The target was a lysozyme inhibitor LprI-like N-terminal domain-containing protein from Gammaproteobacteria.

Target sequence: MLLLKGQKPGELNVSRWLSLSLLCVGLSPLAAQAASYDCTQATTPAEIAVCANPGLNQLDEELAVLYRSLLNSLPSRQADRMQQDQRSWLKARNSCGAEVRCLKARYEERIARLNEY

Starting minibinder sequence: DSSVKQLDFEKDKNNNEYFLFEYTKDGKKYLLGLIVYEKKPAFIFFDENGELLFRLDKDGKKEKSEDEEKIISFIKDILKLENLDIDIDKYVQ

Folding the sequences together gives this model.
Amino acid sequence: MLLLKGQKPGELNVSRWLSLSLLCVGLSPLAAQAASYDCTQATTPAEIAVCANPGLNQLDEELAVLYRSLLNSLPSRQADRMQQDQRSWLKARNSCGAEVRCLKARYEERIARLNEY
Amino acid sequence: DSSVKQLDFEKDKNNNEYFLFEYTKDGKKYLLGLIVYEKKPAFIFFDENGELLFRLDKDGKKEKSEDEEKIISFIKDILKLENLDIDIDKYVQ
């Protein structure tokens, strides 16, 4: 396992791929969070897996940004339907457990559906 | 008769660390979420069906489990096998 010697608890090691994201911006700390929920309060295997997997973290952030943008721009009736669909989608995502391929598929499917609005 | 596999690890910008382990004991599989923030561990332990068996948050608050002592022994085994220097007994009272 590669993680035995190259990974040290307590050391921030995000510079591997994120050194390029220095652009910015008055980045809001909340907007920079990897998950759409507080990972320290995760209660399901799916939620833990999303917090611990960088690719899933990125998909969750993408979905959250898109969802929030639509929530702010859609007429009431469409926004209500989208929120209802989001609740159903969360149940489907949690049914994946910690299986990364299942979770990735759920996120990609939902992002595609949200882009159809 | 026991083994552990680190499924994932991530560190966020606040130095919180998120580990996900798969633990196999006597042919049964479990999942451990280990979250370390500001050097305080939180433990979330599930069976293979995603049923919560044990949770200990960073403030020491427990969600009681039917077989807590056995589950703590599994968590200790995981920590030992992964060479993580965390003494869970320090946080369970």

All structures and effects on binding described here were computed rather than measured, and reflect how a structure prediction model judged each interface.

The first variant changed the binder's Asp8 to His. In the starting design, which served as the template, this first-strand aspartate lay against target Ala52 and Asn53 and hydrogen bonded to the latter. Predicted binding was greatly reduced. No reliable complex emerged, so it was unclear how the larger ring had been accommodated.

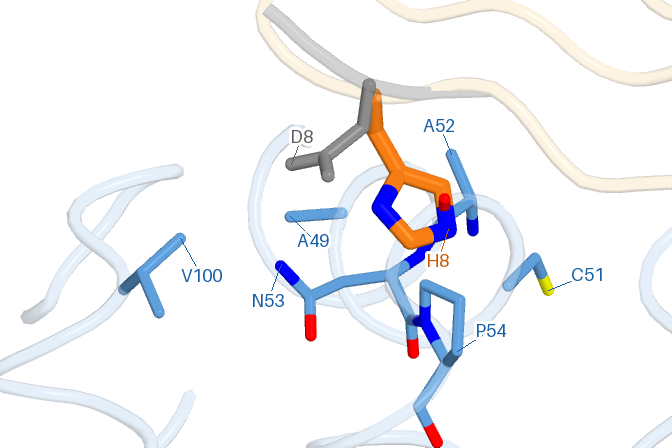
Asp8 to His near target Ala52 and Asn53, with the old side chain in gray, the new one in orange and target residues in blue. The close-ups each come from a single predicted structure, whose polar contacts are dashed; the description keeps to bonds found in a majority of the models.

Asp8 to Thr was then combined with Leu20 to Asp. The binder's Leu20, on the second strand, had rested on target Ile48 and Ala49. This variant ranked far lower and could not be placed with confidence. A charge against those nonpolar helix residues would plausibly be costly, although the effects of the substitutions could not be separated.

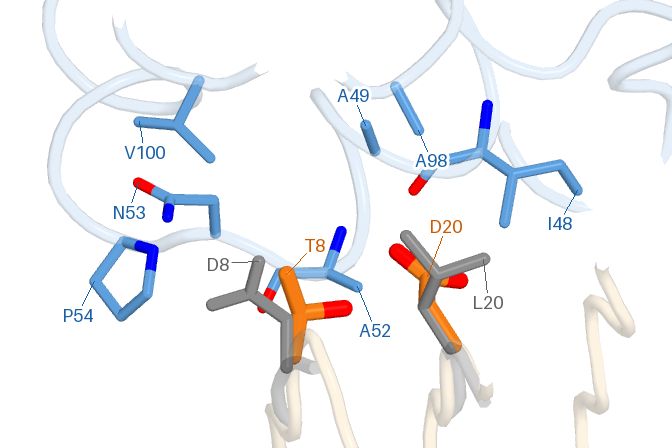
Asp8 to Thr and Leu20 to Asp, with target Ile48, Ala49, Ala52 and Asn53.

Asp8 to Trp placed the largest side chain at the binder position facing target Ala52 and Asn53. The variant was expected to be a much weaker binder. Its docking was uncertain, but an indole may be too bulky to fit against the helix while serving as a polar partner for Asn53.

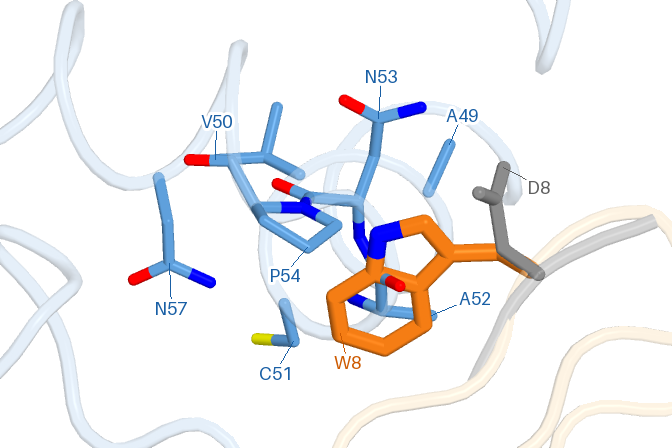
Asp8 to Trp beside target Ala52, Asn53 and Pro54.

Gln6 to Ile altered a first-strand binder residue that had no consistent contact with the target. The variant underperformed severely in silico. It yielded no dependable binding mode, and the contacts offered no explanation.

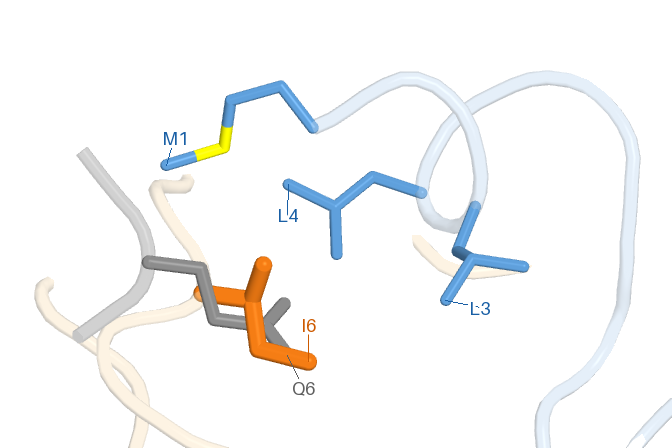
Gln6 to Ile, with target Met1, Leu3 and Leu4.

Arg55 to Ala shortened a side chain on the binder's fifth strand that had only brushed the target loop from Thr40 to Thr43. Predicted binding fell sharply, and the complex was no longer well defined. The arginine's reach and hydrogen-bonding capacity may have mattered more than its light contact suggested.

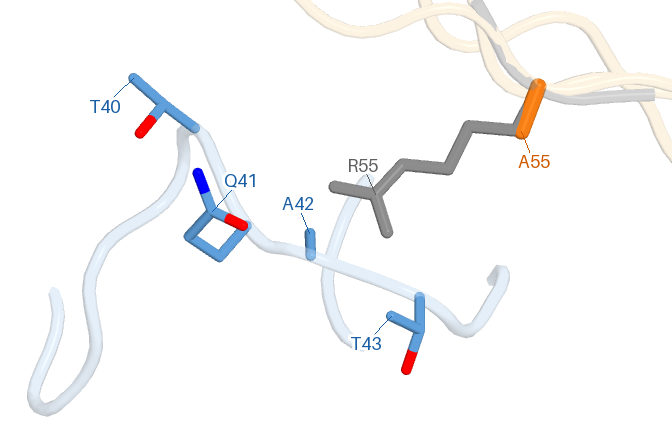
Arg55 to Ala beside target Thr40, Gln41, Ala42 and Thr43.

Asn14 to Asp introduced a negative charge into a binder loop, at a position that did not regularly meet the target. This variant ranked well below the template. With no trustworthy complex to inspect, the cause remained unknown.

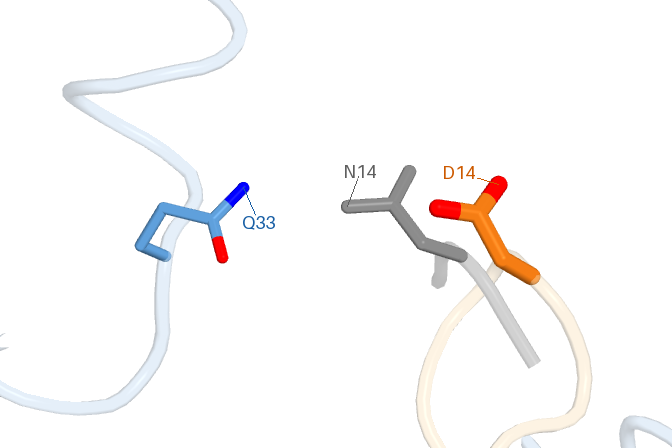
Asn14 to Asp near target Gln33.

Gln6 to Met exchanged the binder's glutamine, which lacked a stable target contact, for a flexible nonpolar side chain. A much weaker binder was predicted, again without a convincing placement. Both hydrophobic replacements had thus fared poorly here, for reasons the interface did not reveal.

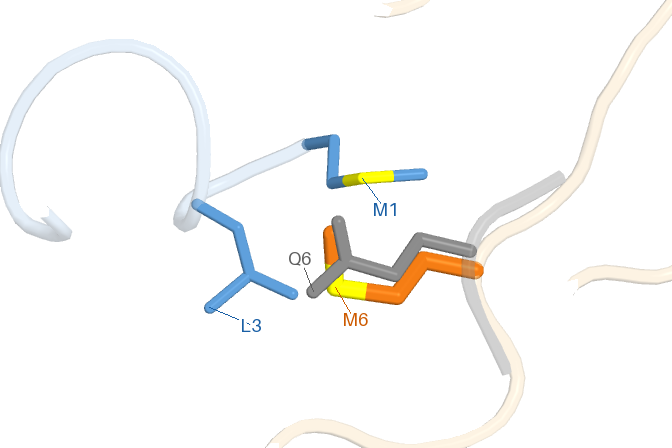
Gln6 to Met, with target Met1 and Leu3.

Phe19 to Met affected a second-strand binder residue that had grazed target Ile48. Predicted binding was improved, and the variant became the template. The methionine lightly touched Ile48 and Ala52, while the binder shifted and its Arg55 gained a hydrogen bond to the backbone of target Ala42. Since the direct contact remained marginal, the more flexible side chain probably helped by changing how the binder was seated.

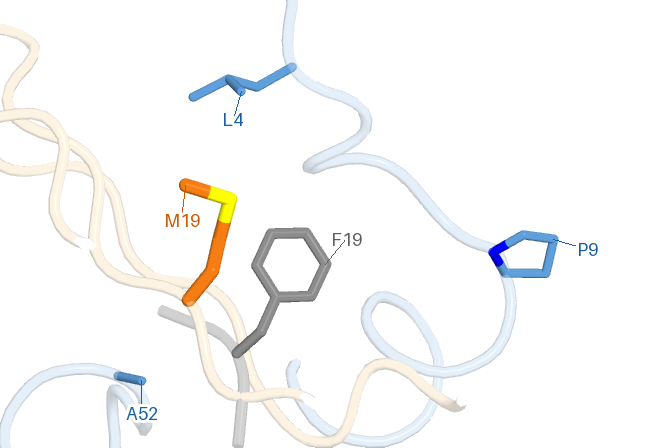
Phe19 to Met, with target Leu4, Pro9 and Ala52.

Leu20 to Ile changed the shape, but not the size, of the binder residue lying on target Ile48 and Ala49. The variant ranked lower than the Met19 template. Isoleucine kept those neighbors and reached Ala52, but the binder moved and its Phe9 lost a backbone-to-backbone hydrogen bond with target Ala52. Branching close to the main chain may have interfered with the strands' approach to the helix.

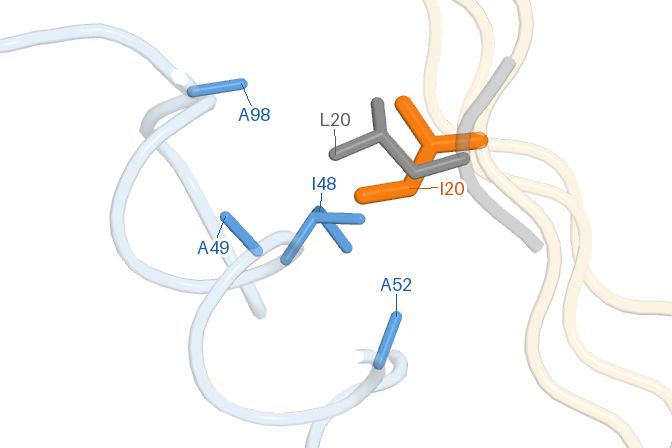
Leu20 to Ile against target Ile48, Ala49 and Ala52.

Glu10 to Asn shortened and neutralized a first-strand binder residue that sat against target Ala52 and Pro54. This variant outperformed the template in silico and replaced it. In an adjusted orientation, Asn10 retained that packing, hydrogen bonded to the backbone of target Cys51, and formed a main-chain hydrogen bond with Ala52. A short amide likely suited this site because it can donate to an exposed carbonyl, which a charged glutamate cannot.

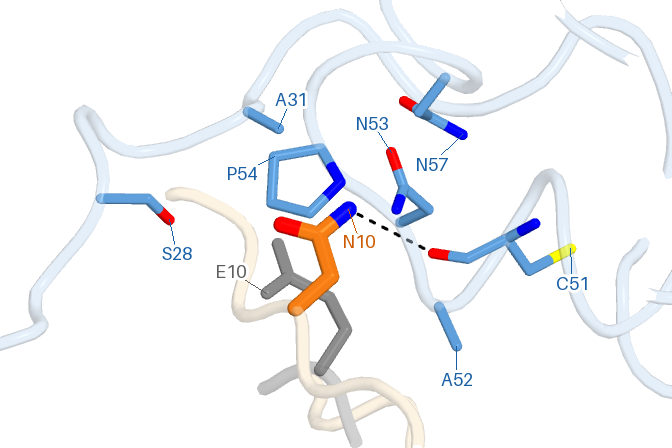
Glu10 to Asn beside target Cys51, Ala52 and Pro54.

Lys11 to Tyr was paired with Leu20 to Gly. The binder's Lys11 had no persistent target contact, whereas Leu20 lay on target Ala49 in this template. Predicted binding was strongly reduced, and no credible complex was obtained. Glycine would remove the hydrophobic contact and could loosen the strand, but a contribution from the tyrosine could not be excluded.

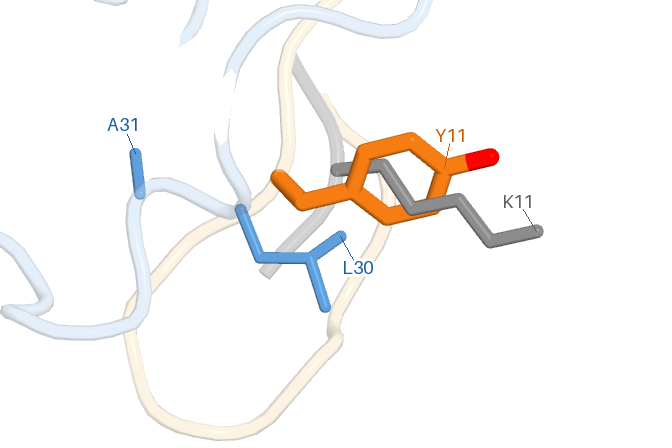
Lys11 to Tyr near target Leu30 and Ala31.

Asp8 to His was revisited in the binder now carrying Met19 and Asn10, where the aspartate still contacted target Ala52 and hydrogen bonded to Asn53. The variant was expected to be a stronger binder and was adopted as the template. Histidine preserved the aspartate's interactions. The binder also repositioned, bringing its Tyr18 against target Ala34 with a hydrogen bond to that residue's backbone. The contrast with the starting design suggested that the intervening substitutions had provided a seating in which the ring could fit.

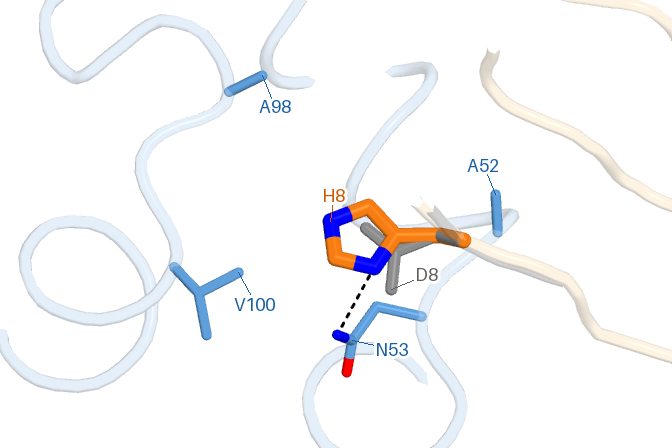
Asp8 to His, with target Ala52, Asn53, Ala98 and Val100.

Asp85 to Glu lengthened an acidic binder loop residue that made no lasting contact with the target. Predicted binding was essentially unchanged, and the template was retained. The glutamate also stayed clear of the target. The binder shifted and its Tyr18 lost the packing and hydrogen bond with target Ala34, which implied that these interactions were dispensable.

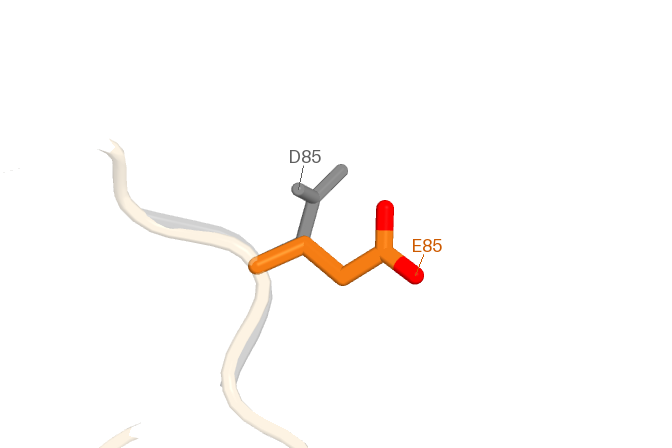
Asp85 to Glu, with no target residue close enough to be drawn.

Leu20 to Ile was tested again, now in the His8 template, with the binder's leucine resting on target Ile48 and Ala49. The variant ranked far lower. Isoleucine contacted the same residues, and in the altered complex the binder's His8 gained a hydrogen bond to the backbone of target Ala98. However, binder Asn10 lost its main-chain bond to target Ala52, and binder Tyr18 its bond to target Ala34. In both backgrounds isoleucine had cost a backbone bond to Ala52, supporting the inference that leucine's shape keeps the first strand in position.

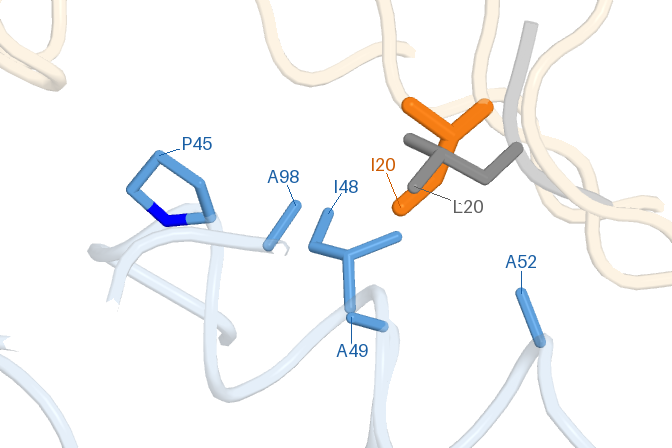
Leu20 to Ile, with target Pro45, Ile48, Ala49, Ala52 and Ala98.

His8 to Asn put a small amide in place of the binder's ring, which had contacted target Ala52 and Asn53 and hydrogen bonded to the latter. The variant ranked about level with the template, which was kept. Asparagine reproduced these interactions, although the binder moved and its Asp57 lost a hydrogen bond to target Gln41. In this background, a largely neutral polar partner for Asn53 appeared sufficient, with or without a ring.

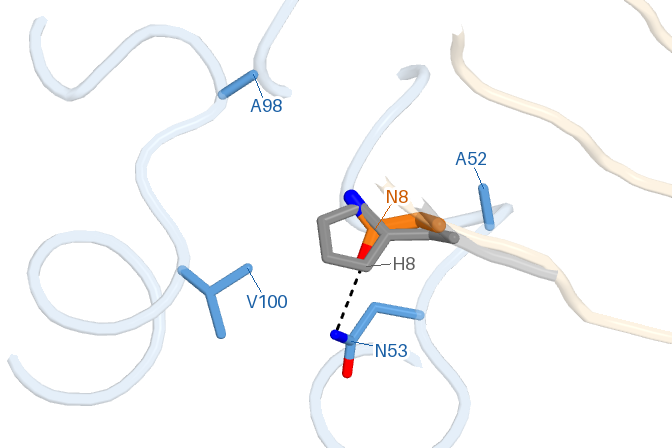
His8 to Asn beside target Ala52 and Asn53.

Tyr18 to Pro was combined with the reversion Met19 to Phe. The binder's Tyr18 had lain across target Ala34, Cys39, Cys51 and Ala52 and hydrogen bonded to the Ala34 backbone, while Met19 had skimmed Ile48 and Ala52. The variant was expected to be a far weaker binder, and its placement was unresolved. Proline would remove a broad aromatic surface and probably distort the second strand, but the reversion also undid an earlier gain, so neither could be blamed alone.

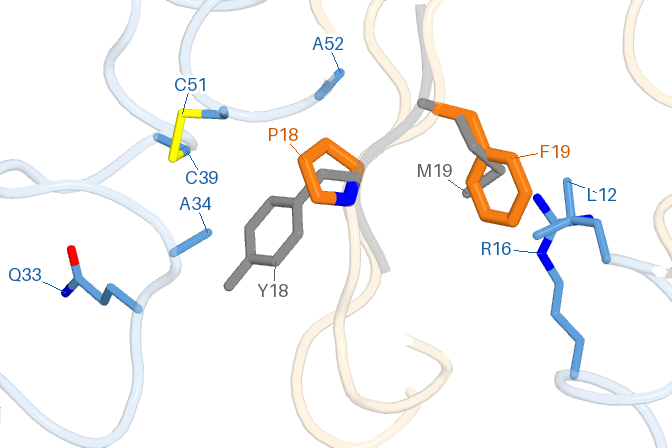
Tyr18 to Pro and Met19 to Phe, with target Ala34, Cys39, Cys51 and Ala52.

Val36 to Ile and Leu84 to Phe enlarged hydrophobic residues in the binder's third strand and in a loop, respectively, neither of which steadily touched the target. The variant ranked higher and became the template. The new side chains likewise made no consistent target contact, but the binder resettled and its Leu52 came to rest on target Thr43. Altered packing within the binder may have been responsible, though the benefit could not be assigned to either substitution.

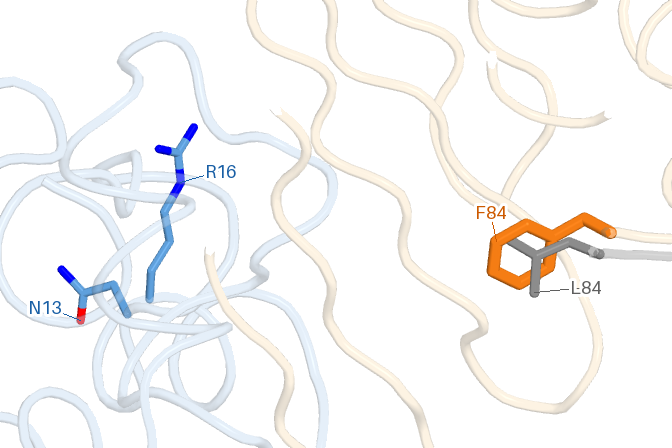
Leu84 to Phe, with target Asn13 and Arg16.

Leu31 to Asp introduced a charge on the binder's third strand, where leucine had covered target Pro45. The variant underperformed in silico. Aspartate scarcely reached the proline, and the binder moved. Its His8 gained contact with target Ala49 and its Arg55 a hydrogen bond to Gln41, but its Leu52 left target Thr43, its Asp57 left Thr40, and its Tyr18 lost the bond to Ala34. A short carboxylate was probably a poor match for the nonpolar proline ring.

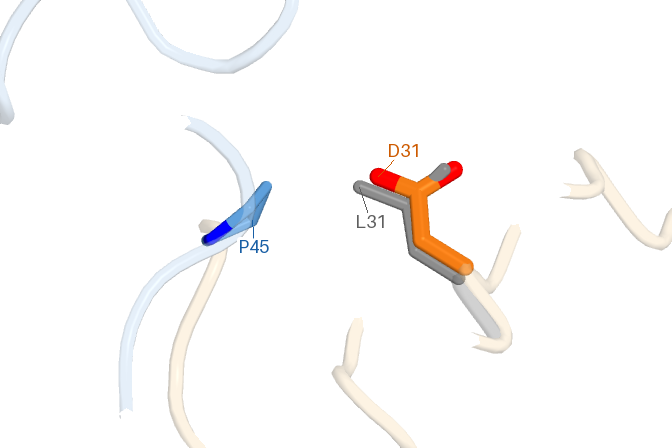
Leu31 to Asp beside target Pro45.

The best design overall therefore carried Asp8 to His, Glu10 to Asn, Phe19 to Met, Val36 to Ile and Leu84 to Phe. It ranked far higher than the starting design, and its interface was predicted with confidence.

Final sequence: DSSVKQLHFNKDKNNNEYMLFEYTKDGKKYLLGLIIYEKKPAFIFFDENGELLFRLDKDGKKEKSEDEEKIISFIKDILKLENFDIDIDKYVQ

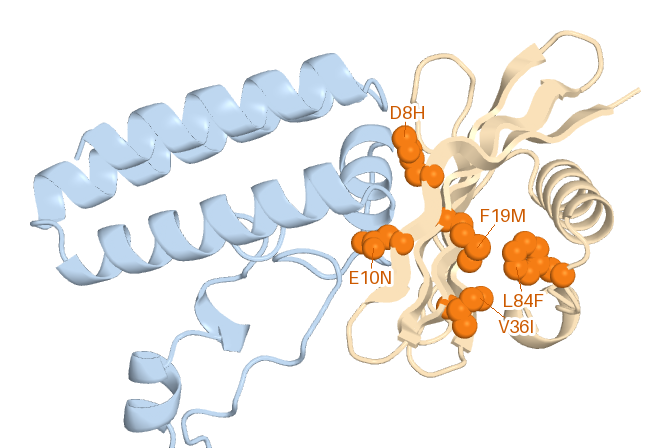
The final complex, with the target in pale blue, the binder in pale orange and the side chains that differ from the start as orange spheres.

Taken together, the predictions favored a binder that combined nonpolar coverage of the target's Pro45 to Ala52 segment with hydrogen bonds around Cys51 to Asn53. The coverage came from binder Leu31 on Pro45, Leu20 on Ile48 and Ala49, and Tyr18 across Cys39, Cys51 and Ala52. Binder Ile44 and Phe46 added packing on Ile48, but were never varied. For the hydrogen bonds, the predictions favored a short amide at binder position 10 facing the Cys51 backbone, main-chain pairing of positions 9 and 10 with Ala52, and histidine or asparagine at position 8 facing Asn53. Histidine was favored only once Met19 and Asn10 were present.

At the target's Asp38 to Thr43 loop, the favored design used a long polar side chain, Arg55, to reach the Gln41 and Ala42 backbone. The untested binder residues Asp57 and Lys58 supplied a hydrogen bond to target Gln41 and a salt bridge to target Asp38, respectively. Behind the main contacts, Met19 and the Ile36 and Phe84 pair appeared to help indirectly.

The predictions disfavored isoleucine at binder position 20, aspartate at 31, and every variant that removed Tyr18 or put aspartate or glycine at 20, although those included other substitutions. In the starting background, they also disfavored tryptophan at 8, alanine at 55 and, without evident structural cause, hydrophobic residues at 6 and aspartate at 14.